User: The target is a ribose-phosphate pyrophosphokinase N-terminal domain-containing protein from the FCB group: MPELKLFAGRSNPRLAERIAKLVGQRLGECQIRNFSDGEIWVKYAENIRGSDVFIIQSTNPPADNLMELLIMVDAARRASARRVTAVIP
The starting nanobody is: QVQLVESGGGLVQAGGSLRLSCAASGSISSSSTEGWYRQAPGKQRELVATIFSFGITYYADSVKGRFTISRDNAKNTVYLQMNSLKPEDTAVYYCRHVQYTSNDRLIYWGQGTQVTVSS

A model of the two together, with the target as the first chain:
Amino acid sequence: MPELKLFAGRSNPRLAERIAKLVGQRLGECQIRNFSDGEIWVKYAENIRGSDVFIIQSTNPPADNLMELLIMVDAARRASARRVTAVIP
Amino acid sequence: QVQLVESGGGLVQAGGSLRLSCAASGSISSSSTEGWYRQAPGKQRELVATIFSFGITYYADSVKGRFTISRDNAKNTVYLQMNSLKPEDTAVYYCRHVQYTSNDRLIYWGQGTQVTVSS
């Protein structure tokens, strides 16, 4: 049975924690930082291979919030997640 | 090592259309991200559109609904269809190819192609 893994971007960390609590899950370990030119970089700090990955991110302005979500999805697919679902409150 | 060659730029009247192409050659990764950037005189280079390795696209607000990025993996070519062009779209357009490593990225740029939109 694929393991459910829940991650959050940086746009609204308080809401992400509340969602995690309501579903009875912890937020997984994920490194999100910027390169020197400002491009967002994401690395999952736990094994998500074959997992069902959910990413919580509010996509209200600035546009970086949407870009961060897309980069997190791309990184999860590169790390071989079985399924990636965006949770946009 | 990746080499990128843009083409398709030129002079066009406002309201017109152009299609830019970016042909990639060399050691092409199947897991790469491509994008189009532009730089107008006296301005910083800005993102126009991105296509991620799995086909998800992103557009700058200034071009949404008018520009479409696409990719032909068989030809290792990325396109930018530019419709309803405005004088403010005048710039040198650069394609960008990124291959990600575990802790960094390898970035390749094309030479640029000029787009000039007259009023």
Where do they meet?

Expert: All structures and binding changes here are a model's predictions, not experimental observations. Numbering is sequential along each chain. The nanobody's CDR2 lies against a target helix bearing Leu70, Ile71, Asp74 and Arg77. CDR3 reaches the target's Phe35, Glu39 and Lys43 on the strands and Asp37 in a loop.

User: What does Phe52Leu + Phe54Thr + Val98Ile do to the nanobody?

Expert: It is predicted to boost binding and becomes the current lead. Leu52 keeps Phe52's contacts. Phe54 only rested against the target's Arg77, whereas the small, polar Thr54 also hydrogen-bonds to Asp74 and touches Arg78. Neighbouring Ser53 gains a bond to Arg78, and Ile98 reaches the target's Glu39. This richer network may outweigh Arg105's lost salt bridge to Glu39.

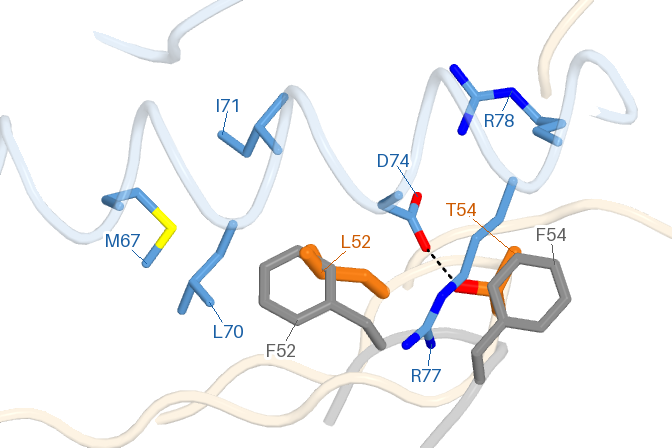
Phe54Thr and Phe52Leu near target Leu70, Asp74 and Arg77, with old side chains gray, new ones orange and target residues blue. Dashes in these pictures mark polar contacts in a single prediction; a bond that most other predictions lack is treated as absent in the text.

User: And Asn103Asp + Ile107Ala in CDR3?

Expert: Predicted affinity increases, so both substitutions join the current lead. Asp103 only grazes the target's Lys43, to which Asn103 hydrogen-bonded, and position 107 has no lasting contact either way. The benefit may be indirect: the binder's Arg96 gains a salt bridge to Asp37, and Arg105 recovers Glu39.

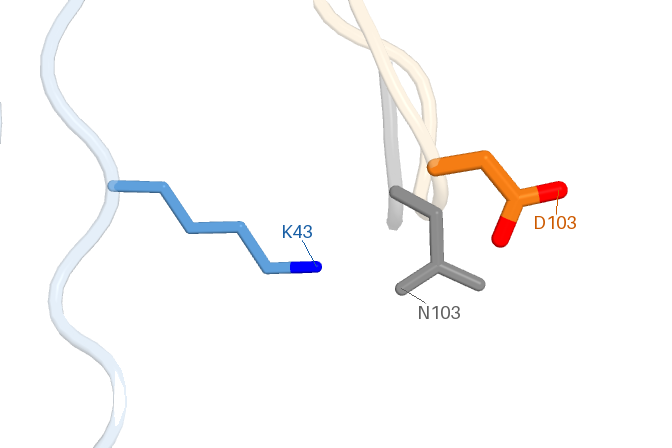
Asn103Asp beside target Lys43.

User: What about Thr33Tyr + Ser53Gln + Arg96His?

Expert: This mutant underperforms badly in silico, with no reliable placement on the target. Ser53 hydrogen-bonded to the target's Asp74 and Arg78, and Arg96 paired with Asp37 and Glu39. Histidine is shorter and mostly neutral, while glutamine and CDR1's new tyrosine may crowd the helix.

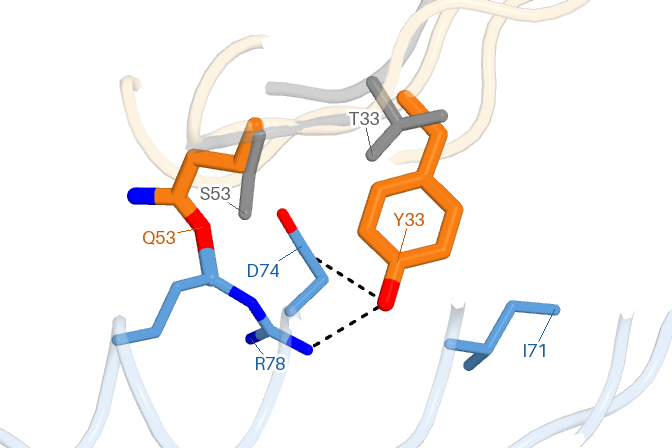
Ser53Gln and Thr33Tyr near target Ile71, Asp74 and Arg78.

User: How does Leu52Phe + Ser53Asp + Tyr100Val fare?

Expert: The modelled interaction gets much weaker, and the binding geometry is uncertain. Asp53 would put a negative charge beside the target's Asp74, and valine may be too short to replace Tyr100 against Arg78. Phe52 alone is a less obvious cause, since the starting design accommodates it.

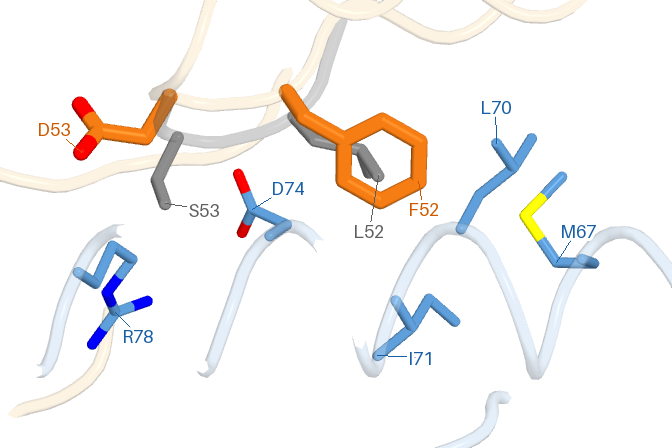
Leu52Phe and Ser53Asp near target Leu70, Asp74 and Arg78.

User: What happens with Ile98Val + Ser102Tyr + Asp104Asn?

Expert: Predicted affinity decreases. Neutral Asn104 loses Asp104's salt bridge to the target's Arg33, the shorter Val98 hardly reaches Glu39, and Tyr102 gives up serine's light touch on Lys43. CDR3 seems to lose contact without gaining any.

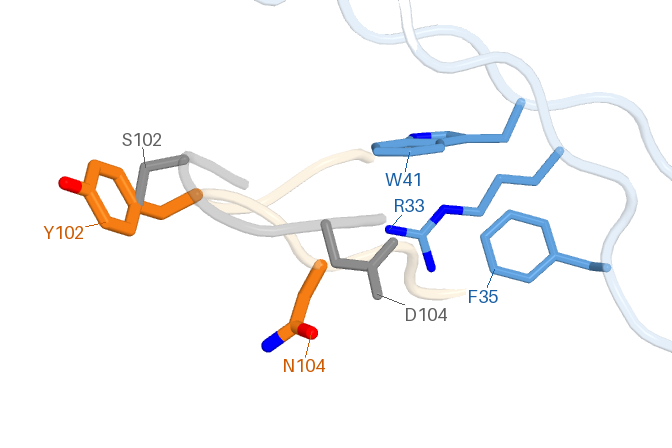
Asp104Asn and Ser102Tyr near target Arg33, Phe35 and Trp41.

User: And Arg96Tyr + Arg105Ala?

Expert: The pair is predicted to diminish binding sharply, and no dependable complex emerges. Both arginines formed salt bridges with the target's Asp37 and Glu39, and Arg105 also lay against Phe35. Neither replacement is charged, which probably leaves that acidic patch without a partner.

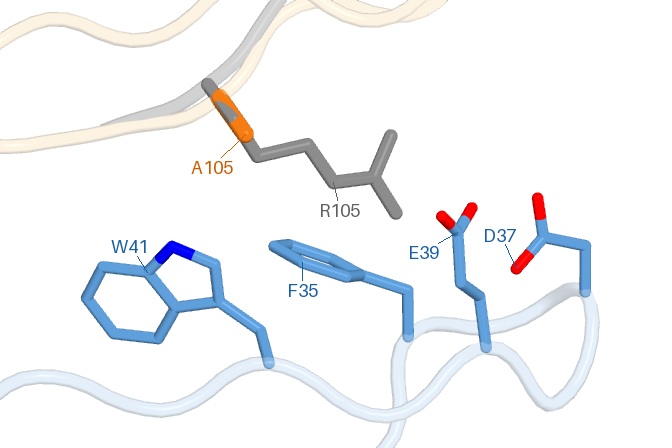
Arg105Ala, overlaid on the current lead's pose, near target Phe35, Asp37 and Glu39.

User: What does Leu52Phe + Thr54Gly + Ile56Leu do?

Expert: It underperforms by a wide margin in silico. Phe52 touches the same residues as leucine, but Gly54 keeps only the backbone bond to the target's Asp74, losing threonine's hydroxyl and packing. Leu56 merely brushes the helix where Ile56 nestled against Leu70, Val73 and Asp74. The Ser53 bond to Arg78 and Arg105's bridge to Asp37 also disappear.

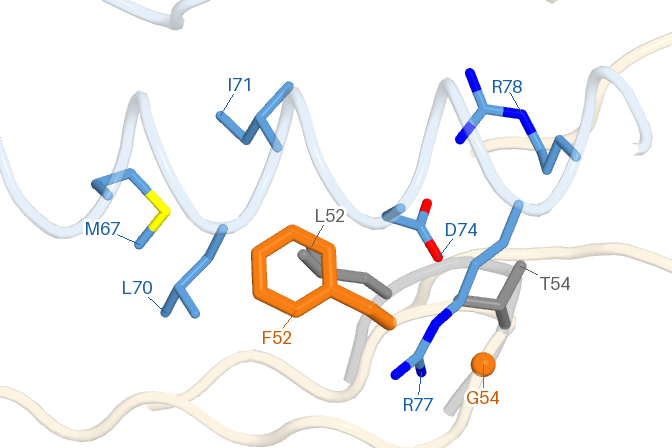
Leu52Phe and Thr54Gly near target Leu70, Asp74 and Arg77.

User: How about Asp103Glu + Arg105Val?

Expert: Predicted affinity decreases steeply. Val105 sits against the target's Phe35 and Trp41 but cannot form arginine's salt bridges to Asp37 and Glu39. Glu103 loses only faint contacts, so the missing positive charge is the likelier cause.

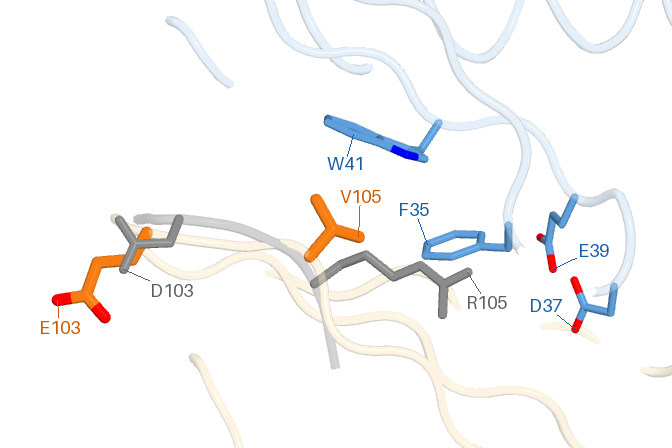
Arg105Val and Asp103Glu near target Phe35, Asp37, Glu39 and Trp41.

User: And Leu52Phe + Thr54Tyr?

Expert: The modelled interaction gets far weaker. Phe52 adds a contact with the target's Met67, but Tyr54 only leans on Arg77, giving up threonine's hydrogen bonds to Asp74. Ser53 loses Arg78, and Ile56 loses Asp74. Tyrosine's hydroxyl sits at the end of a bulky ring, probably too far out to stand in for threonine's.

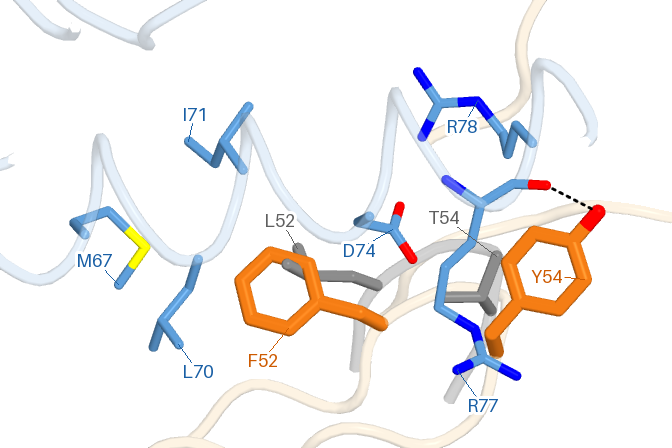
Thr54Tyr and Leu52Phe near target Met67, Asp74 and Arg77.

User: What comes of Tyr100Phe + Asp104Phe?

Expert: This mutant is predicted to diminish binding. Phe100 still lies against the target's Arg78, as tyrosine did. Phe104 forfeits the salt bridge to Arg33 and finds nothing in exchange, the more visible loss.

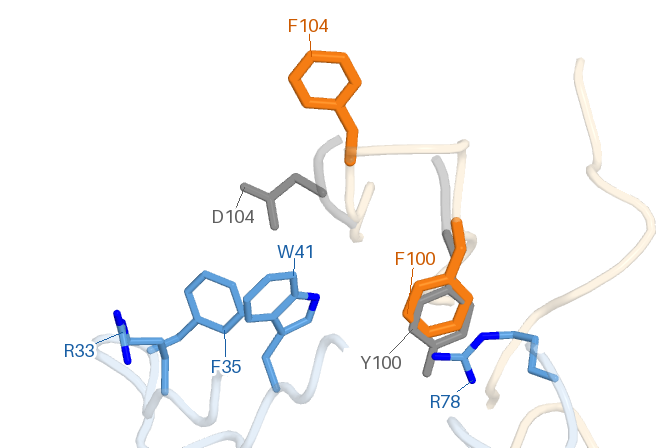
Tyr100Phe and Asp104Phe near target Arg33, Trp41 and Arg78.

User: What about Ser31Glu + Ile56Leu?

Expert: Predicted affinity decreases greatly. In CDR1, Glu31 rests against the target's Arg78, which serine only skimmed, but forms no salt bridge, and Thr54 loses its contact there. Leu56 keeps Val73 but loses Leu70 and Asp74. Both Leu56 mutants pack less well, suggesting that isoleucine's branching near the backbone suits this surface.

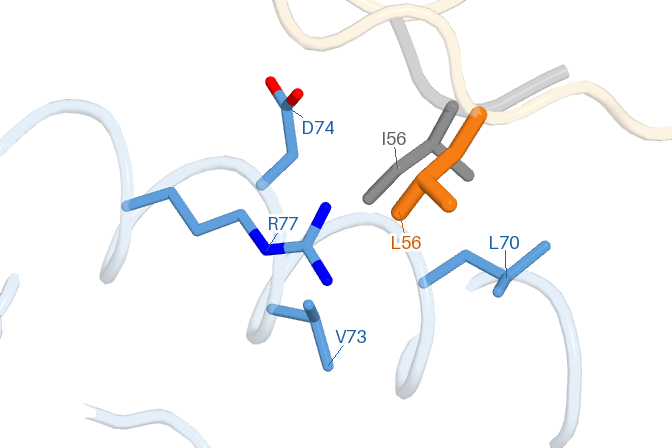
Ile56Leu near target Leu70, Val73, Asp74 and Arg77.

User: And Leu52Gln + Gly55Ser + Tyr100Gln?

Expert: In silico it underperforms heavily, without a trustworthy bound arrangement. Gln52 would bring a polar amide to the target's hydrophobic Leu70 and Ile71, and Gln100 removes the ring lying against Arg78. Gly55 had little contact, though serine might strain the CDR2 turn.

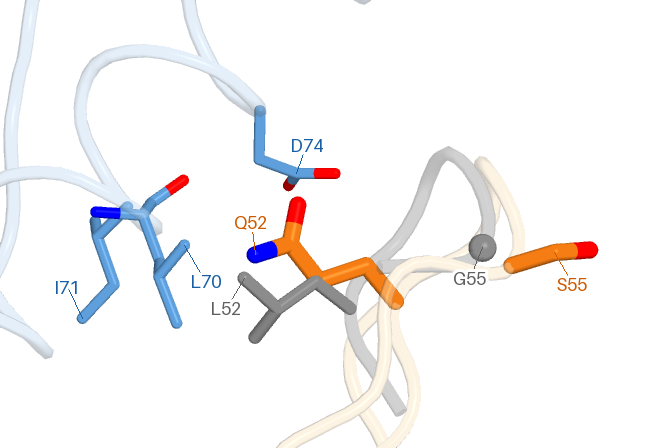
Leu52Gln and Gly55Ser, overlaid on the current lead's pose, near target Leu70, Ile71 and Asp74.

User: How does Ser31Arg + Leu52Lys + Tyr58Arg do?

Expert: The modelled interaction gets much weaker, and the nanobody's position is unresolved. Leu52 and Tyr58 covered the target's Met67, Leu70 and Ile71, where burying charges is probably costly. Arg31 may also be repelled by the target's Arg78.

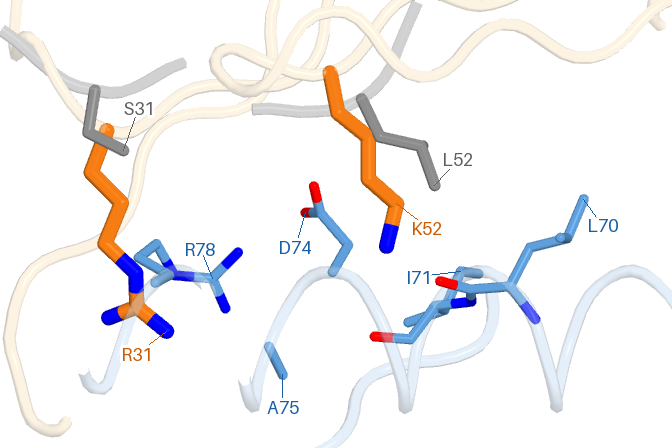
Leu52Lys and Ser31Arg, overlaid on the current lead's pose, near target Leu70, Ile71 and Arg78.

User: What does Ser102Asp + Asp104Gly do?

Expert: It outperforms in silico and becomes the current lead. Asp102 turns serine's faint contact with the target's Lys43 into a backbone hydrogen bond, and neighbouring Asp103 now forms a salt bridge there. Gly104 gives up the Arg33 bridge but makes a backbone bond to Trp41. Glycine's flexibility may let CDR3 settle along the strand, which Asn104 and Phe104 did not, though Asp102 could contribute too.

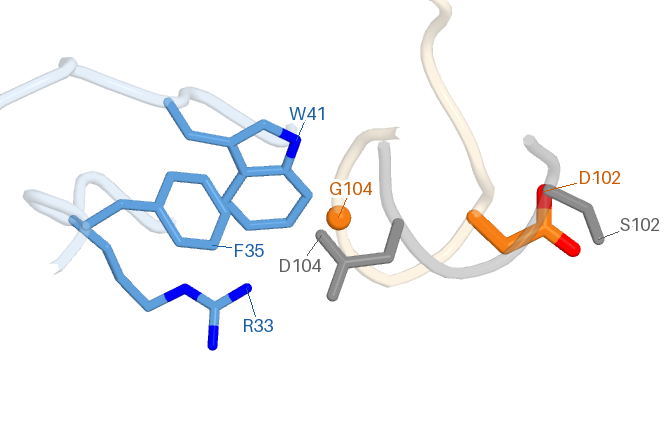
Asp104Gly and Ser102Asp near target Arg33, Phe35 and Trp41.

User: And Ser31Asn + Ser53Thr?

Expert: Predicted affinity decreases. Asn31 gains a hydrogen bond to the target's Arg78, while Thr53 keeps Asp74 but loses serine's bond to Arg78. Tyr100 leaves Arg78 too, and Asp102 and Asp103 lose their bonds to Lys43. Small additions at the helix may shift CDR3 as well.

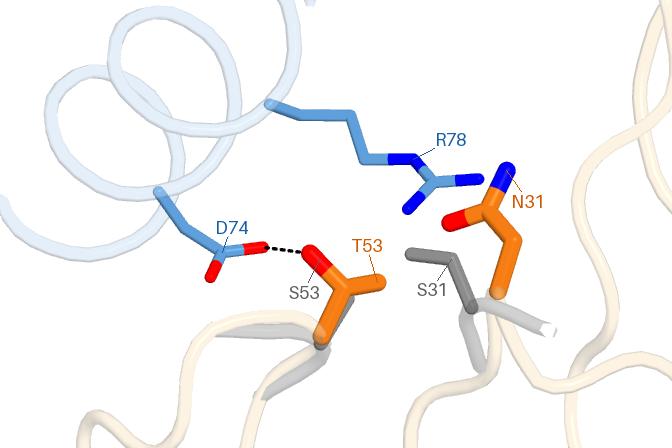
Ser53Thr and Ser31Asn near target Asp74 and Arg78.

User: What about Thr54Tyr + Tyr58Leu + Asp102Lys?

Expert: These are predicted to diminish binding substantially. Leu58 preserves tyrosine's contacts, but Tyr54 lacks threonine's side-chain bond to the target's Asp74. Lys102 loses the backbone bond to Lys43, perhaps through charge repulsion, and Gly104 lets go of Trp41.

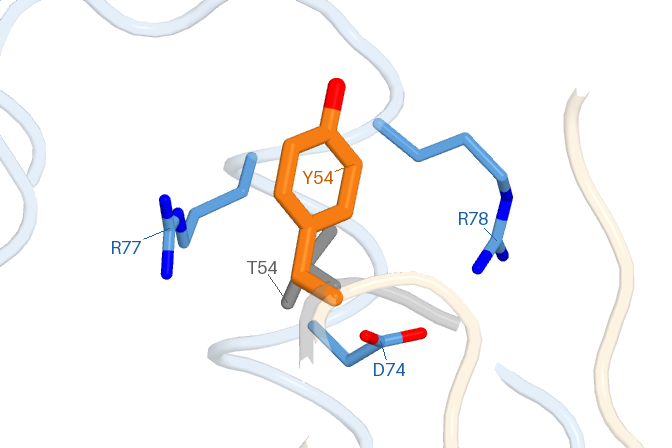
Thr54Tyr near target Asp74, Arg77 and Arg78.

User: Which design comes out best?

Expert: The one carrying Phe52Leu + Phe54Thr + Val98Ile + Ser102Asp + Asn103Asp + Asp104Gly + Ile107Ala. It far outperforms the start in silico, with a confidently modelled interface. Its sequence is: QVQLVESGGGLVQAGGSLRLSCAASGSISSSSTEGWYRQAPGKQRELVATILSTGITYYADSVKGRFTISRDNAKNTVYLQMNSLKPEDTAVYYCRHIQYTDDGRLAYWGQGTQVTVSS

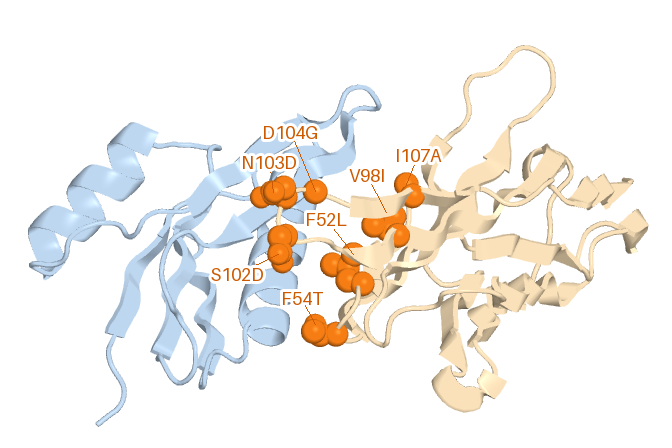
The final complex, with the target pale blue, the nanobody pale orange and side chains that differ from the start as orange spheres.

User: So what does this target want from a binder?

Expert: On the target's helix, the predictions favor hydrophobic cover from the binder's Leu52, Ile56 and Tyr58 over Met67, Leu70, Ile71 and Val73. Beside them, the small hydroxyl side chains of Ser53 and Thr54 bond to Asp74, while Tyr100's ring rests on Arg78.

At the strands and loop, they favor Arg96 and Arg105 facing the target's Asp37 and Glu39, with Ile98 packed alongside. The binder's Asp102, Asp103 and Gly104 add backbone bonds to Lys43, Arg33 and Trp41 respectively, with Asp103 also pairing its charge with Lys43.

They disfavor polar or charged residues at 52, anything larger than serine at 53, rings or glycine at 54, leucine at 56 and loss of either arginine. Because every mutant combines substitutions, these preferences for individual positions remain inferences.